User: The target is bacterial D-aminoacyl-tRNA deacylase: MRAVVQRVKTASVRVDGREISRIDAGLCCLIGIEAGDSWSDIDHIARRICGLRIFDDEHGVMNLDVGQAQGEILLISQFTLLGDARRGKRPSYSAAEQPGKASELFSQMVERVASLHDGKVATGQFQAEMDVHIVNHGPVTILLDSRKLF

The starting minibinder is: GDTDIELDLDDADFDGAVLILRAAALASGAEQTIHIPAPPRNDDEEVRFEIEQRDGDNRLRITIPFGRRR

Predicted starting complex, target first:
């Protein structure tokens, strides 16, 4: 499982020109679900999202996690994080999990993050074409990969 | 003004797609729109991941094509 975690001042999701979800200050997380992902991958990524110390404390040092900063979390499933450019000019997405199973695993990811985080947890719409609007805070961008962290 | 960039990334040293998103320009403090395409119906279908950044009247758009070009 792969994730791109962005620290934001605000983020929202639009589908067909309509805003379907929104967060204020916090984390916008793009989640790529790979074939063979399981609960251990979900738990690993969820704990990393909630535990990253990328919010400033009272001294201006990145020392707080999103819960300590009273931030919100937006979770968005995105298959293009799984593109592979190693053998061609254009990335392929063949490592992505099948849609039905990916939907189930994404729901478990959302539940796990919500169990670890006391603040708002919002989502996009699974398998929809989406526009995600972000005001970056920083920027601070963290890349997570559960399979490289044995 | 407006600027459009299409990236054709080659990654010999990474384990998959994550570096593609790392290579997208993540500008400081700017507004961004990330266009997430619907999943393709098969591996041959081309889809495009797009990031747009705005700073006043200036727009930077980065497009990352996935799959086979028609």
């Amino acid at each position: 499982m792969r994730a791109v975690v962005q620290r934001v001042k605000t983020a929202s999701v639009r589908v067909d020109g309509r805003e379907i979800s929104r967060i204020d200050a916090g984390l916008c997380c793009l989640i790529g679900i790979e074939a063979g992902d399981s609960w251990s991958d979900i738990d690993h990524i969820a704990r990393r999202i909630c535990g990253l110390r990328i919010f400033d404390d009272e001294h201006g040092v990145m020392n707080l996690d999103v819960g300590q900063a009273q931030g919100e979390i937006l979770l968005i499933s995105q298959f293009t994080l799984l593109g592979d450019a190693r053998r061609g000019k254009r990335p392929s997405y063949s490592a992505a999990e099948q849609p039905g199973k990916a939907s189930e695993l994404f729901s478990q990811m959302v539940e796990r993050v919500a169990s670890l985080h006391d603040g708002k947890v919002a989502t996009g719409q699974f398998q929809a074409e989406m526009d995600v609007h972000i005001v970056n805070h920083g920027p601070v961008t963290i890349l997570l990969d559960s399979r490289k962290l044995f | 003004g407006d600027t459009d960039i299409e990236l054709d990334l080659d990654d010999a040293d990474f384990d998959g797609a994550v570096l593609i998103l790392r290579a997208a320009a993540l500008a400081s403090g700017a507004e961004q729109t990330i266009h997430i395409p619907a999943p393709p119906r098969n591996d041959d279908e081309e889809v495009r991941f797009e990031i747009e950044q705005r700073d006043g009247d200036n727009r930077l758009r980065i497009t990352i094509p996935f799959g086979r070009r028609r």

None of these binders has been made or assayed, so all structures and binding effects are predictions. The first step is D44V. What happens?

Reply: Binder D44 sits in a loop with no lasting target contact. Valine is expected to hurt, so the starting design remains the template. The variant cannot be placed reliably on the target, and the contacts do not explain why.

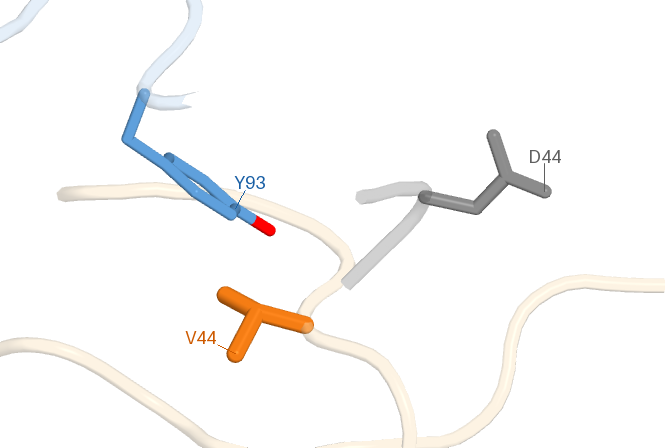
D44V is overlaid on the template's pose near target Y93, with the old side chain gray, the new one orange and target residues blue. Dashes in these pictures mark polar contacts in a single prediction; the discussion ignores those that don't recur across predictions.

User: What about D43F/R69E?

Reply: Both are loop positions: D43 grazes target Y93, and R69 lies against the similarly charged target R90. The pair is expected to hurt. No dependable pose emerges, so any benefit from removing the charge repulsion cannot be seen.

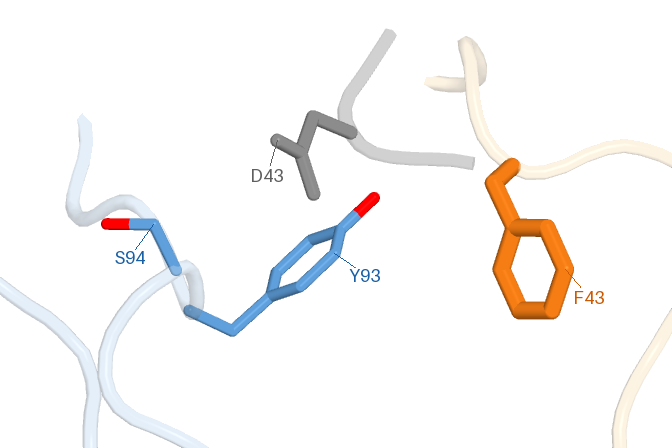
D43F is overlaid on the template's pose beside target Y93 and S94.

User: And I34R/H35M?

Reply: In the binder's second strand, I34 pairs its backbone with target V132 and touches I134, while H35 hydrogen-bonds to target E129 and D131. This step is expected to hurt badly. The binding mode becomes uncertain. Charge at a hydrophobic contact and lost hydrogen bonds could both contribute.

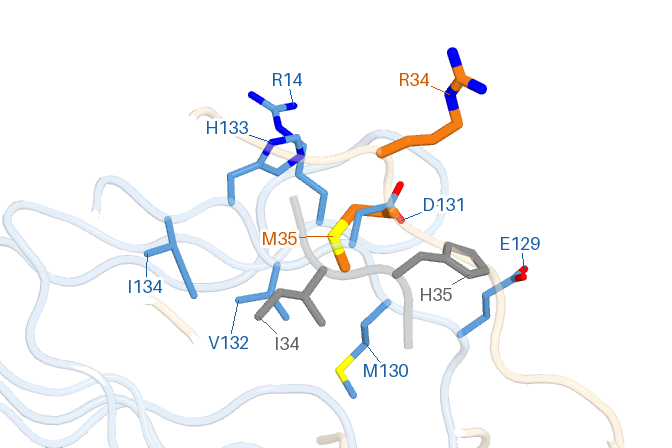
I34R/H35M is overlaid on the template's pose near target R14 and E129 through I134.

User: How does R22H/I36K fare?

Reply: R22, in the binder's helix, has no stable target partner. Strand residue I36 nestles against target Q78, M130 and V132, pairing backbones with M130. The mutations are expected to hurt greatly, and no reliable pose results. Burying lysine's charge is a plausible cause, though its effect is not isolated.

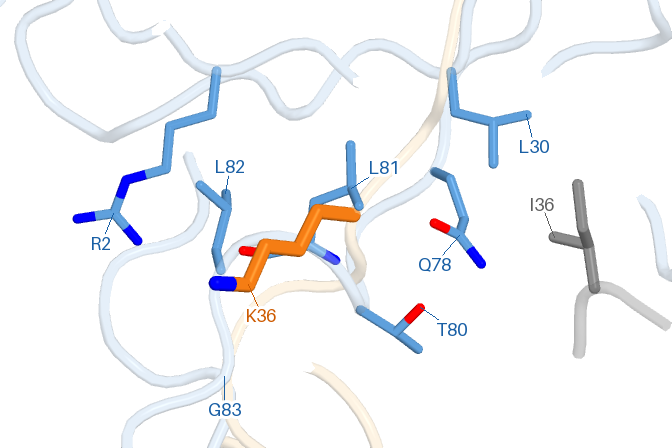
I36K is overlaid on the template's pose near target L30, Q78, T80 and L81.

User: What does A24L do?

Reply: Helix residue A24 makes no persistent contact with the target. Leucine is expected to help greatly, and this variant becomes the template. L24 reaches target Q6. Further along the helix, binder G16 and A17 gain backbone hydrogen bonds to target G83 and L81, and binder I20 meets target T80. The larger side chain seems to seat the whole helix better.

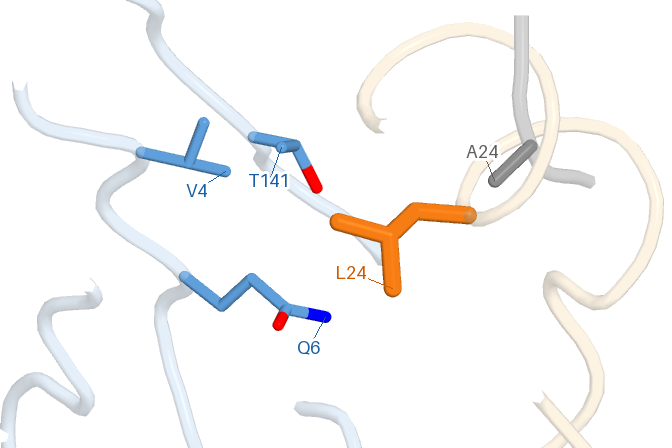
A24L is shown with target V4, Q6 and T141.

User: Next is L9F/I34L.

Reply: Loop residue L9 only brushes target K89, while I34 contacts target V132 and I134. Together the mutations are expected to help, and both enter the template. F9 rests against target G83 and D84, and L34 keeps the strand contacts. Binder A30 gains a hydrogen bond to target N136, while binder Q32 loses one to target Q6. The added aromatic packing may matter, but neither mutation is tried alone.

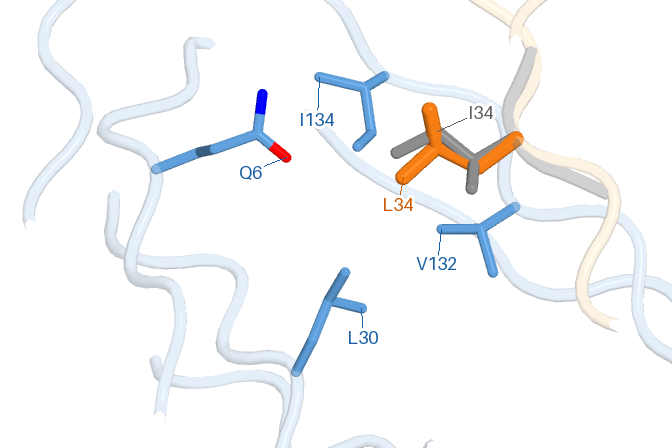
I34L is shown with target Q6, L30, V132 and I134.

User: What about L21A/I36L?

Reply: Helix residue L21 leans on target T141 and L143, and I36 on target Q78, M130 and V132. Little change is expected, so the template stays. A21 loses those contacts, whereas L36 holds target M130 and V132, and the backbone of binder P37 gains a hydrogen bond to target Q78. A loss and a gain may cancel.

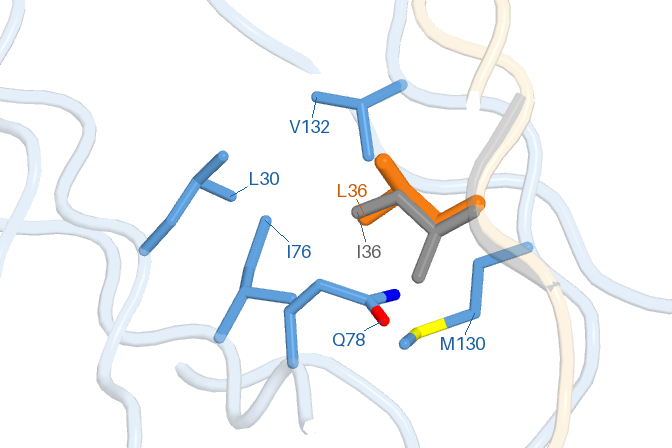
I36L is shown among target L30, I76, Q78, M130 and V132.

User: And D15N/P37I?

Reply: In the binder's loops, D15 forms a salt bridge with target R2, and P37 sits against target F79. These changes are expected to hurt severely. Both replacements merely skim the target, and binder A38 and F49 lose packing too. Neutralizing the charge and removing proline's rigidity could each loosen the interface.

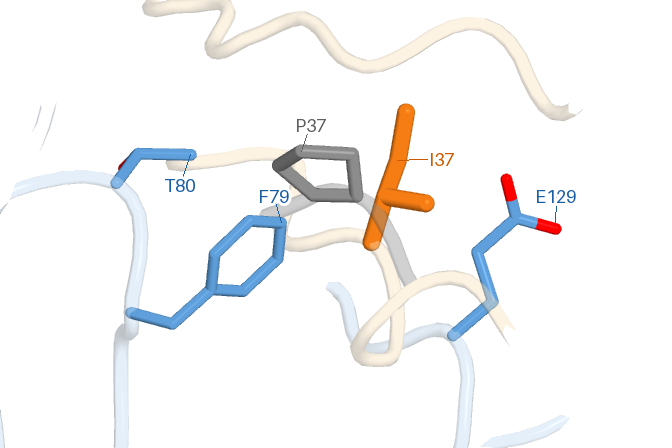
P37I is shown beside target F79, T80 and E129.

User: What comes of F9L/L34E?

Reply: F9 touches target G83 and D84, and L34 contacts target V132 and I134. The expected effect is about neutral, and the template is kept. L9 loses the packing, but E34 preserves the strand contacts and hydrogen-bonds to target Q6, which may compensate.

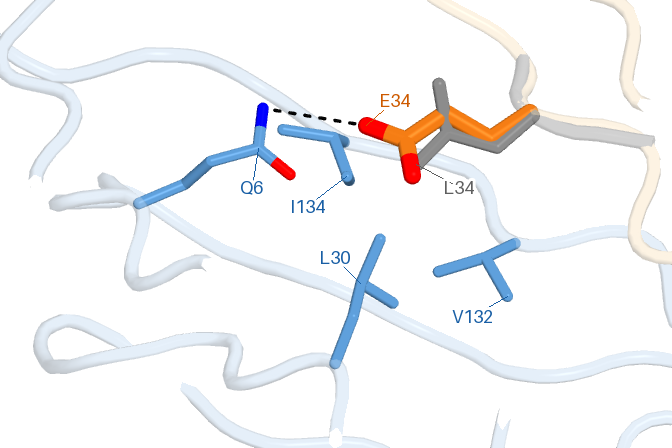
L34E is shown with target Q6, L30, V132 and I134.

User: How about A30R/I36L?

Reply: Loop residue A30 bonds through its backbone to target N136, and I36 still lies against target Q78, M130 and V132. This combination is expected to help and becomes the template. R30 keeps the backbone pairing, despite sitting near the positive target K9. L36 holds target M130 and V132, binder P37 again bonds to target Q78, and binder A38 reaches target A128. That P37 bond appears in both I36L variants, suggesting that leucine settles the adjoining loop, though R30 may share the credit.

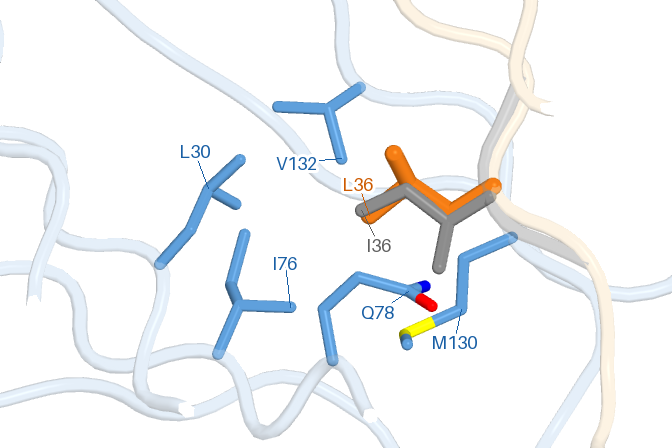
I36L is shown with target L30, I76, Q78, M130 and V132.

User: What happens with L21F/L24I?

Reply: On the helix, L21 meets target T141 and L143, and L24 meets target Q6. Replacing them is expected to hurt a great deal, and the binder's placement becomes uncertain. Both positions remain hydrophobic, so shape is the likely problem: a bulky ring, branching close to the helix backbone, or both.

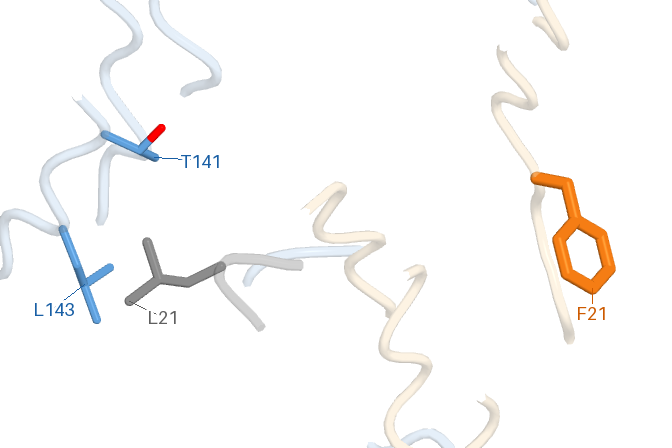
L21F is overlaid on the template's pose beside target T141 and L143.

User: And L19A/Q32R?

Reply: Helix residue L19 has no regular target contact. Strand residue Q32 pairs backbones with target I134 and hydrogen-bonds to target N136. Predicted binding hardly moves, so neither mutation is kept. R32 retains those bonds and adds one to target Q6, perhaps offset by binder D15 losing its packing against target R2.

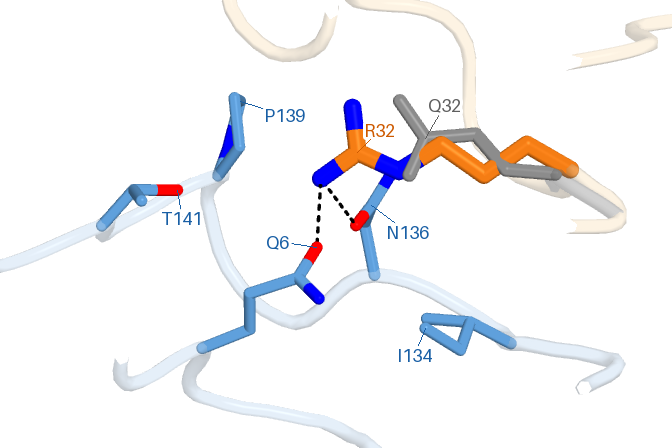
Q32R is shown with target Q6, I134, N136, P139 and T141.

User: What does R30Q/L34F do?

Reply: R30 pairs with target N136 near K9, while L34 pairs with target V132 and touches I134. The step is expected to hurt. Yet Q30 sheds the repulsion and bonds to the backbone of target G138, and F34 spreads across target Q6, V132 and I134. Binder D15 loses packing against target R2, but that also happens in the neutral step just before. The contacts give no clear explanation.

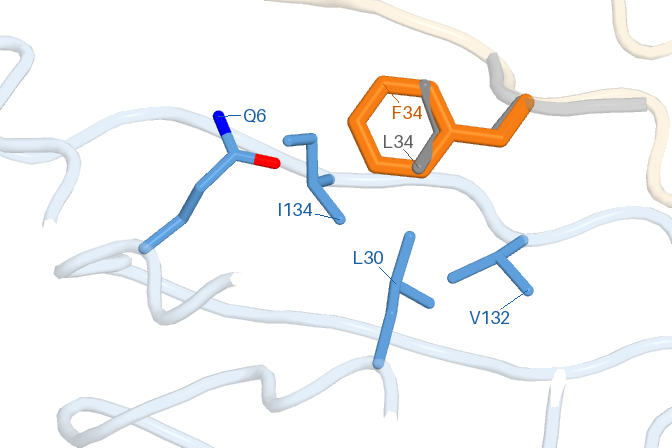
L34F is shown among target Q6, L30, V132 and I134.

User: Next is R30G/L36P.

Reply: R30 and L36 make backbone hydrogen bonds to target N136 and M130, respectively, and L36 also packs against target M130 and V132. These mutations are expected to hurt. G30 keeps its pairing, while P36 touches target Q78 and V132 but loses the M130 bond. Proline has no backbone NH to donate, so it probably frays the end of the strand.

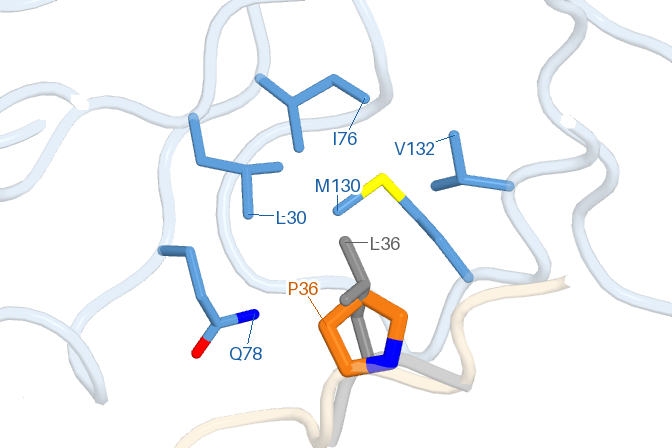
L36P is shown with target L30, I76, Q78, M130 and V132.

User: What about L34R alone?

Reply: L34 lies against target I134 and pairs with target V132. Arginine is expected to hurt sharply, leaving no trustworthy pose. Glutamate is tolerated here alongside F9L, so charge alone is an unlikely explanation. Arginine's length or positive sign probably suits the site poorly.

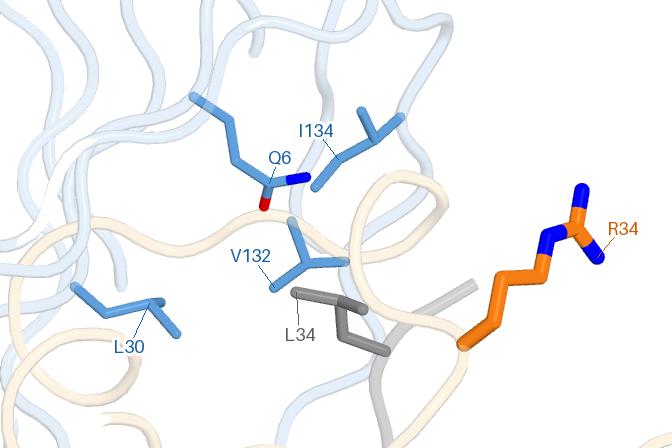
L34R is overlaid on the template's pose among target Q6, L30, V132 and I134.

User: And P37S/A38D?

Reply: In the loop after the strand, P37 bonds to target Q78 and rests on F79 and T80, while A38 touches target A128 and E129. The pair is expected to hurt substantially. S37 makes only glancing contact, and D38 meets target Q127 and A128 close to the negative E129. Lost proline packing and charge repulsion are both plausible causes.

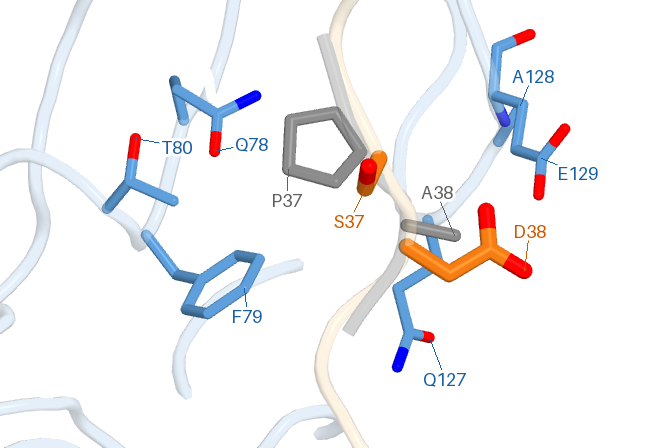
P37S/A38D is shown with target Q78 through T80 and Q127 through E129.

User: How does G16L/E31F fare?

Reply: Helix residue G16 shares a backbone hydrogen bond with target G83, and strand residue E31 lies on target V135. This step is expected to hurt, so the template stands. Both contacts survive and L16 adds packing against target G83, but binder A17 and P37 lose their hydrogen bonds to target L81 and Q78. Extra bulk at position 16 may shift the helix, although F31 could contribute.

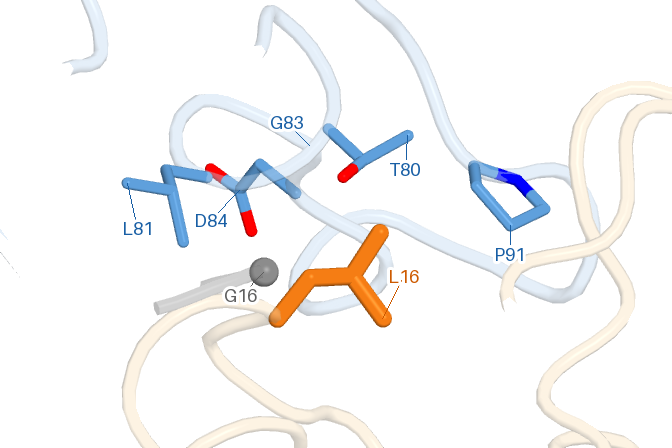
G16L is shown beside target T80, L81, G83, D84 and P91.

User: Which design comes out best, and what does this target want?

Reply: The best carries L9F/A24L/A30R/I34L/I36L and is predicted to bind far better than the start: GDTDIELDFDDADFDGAVLILRALALASGREQTLHLPAPPRNDDEEVRFEIEQRDGDNRLRITIPFGRRR

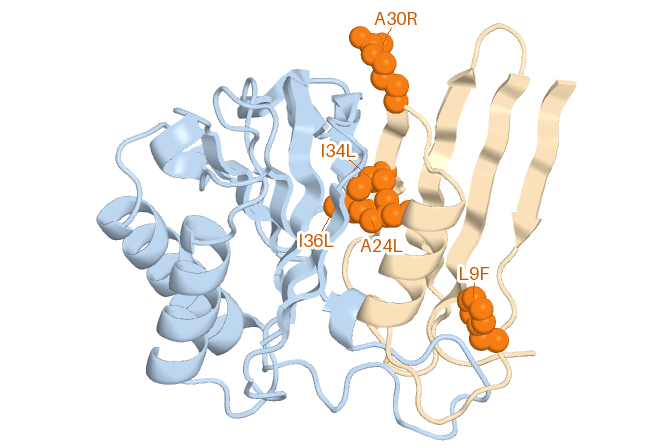
The final complex shows the target in pale blue and the binder in pale orange, with side chains that differ from the start as orange spheres.

The predictions favor a binder strand whose backbone at positions 30, 32, 34 and 36 pairs with target N136, I134, V132 and M130. Medium-sized aliphatic side chains suit 34 and 36, although glutamate appears tolerable at 34, and 32 accepts glutamine or arginine.

On the helix, they favor leucine at 24 against target Q6, the only gain traced to a single mutation, along with L21 against target T141 and L143 and glycine at 16. In the loops, the favored design keeps an acidic residue at 15 for target R2, proline at 37 for target F79, and phenylalanine at 9, whose own contribution is uncertain.

The clearest thing to avoid is arginine at 34. Evidence from paired mutations also argues against phenylalanine at 34, lysine or proline at 36, replacing P37, an acidic residue at 38 near target E129, and swapping the helix leucines at 21 and 24 for aromatic or beta-branched side chains.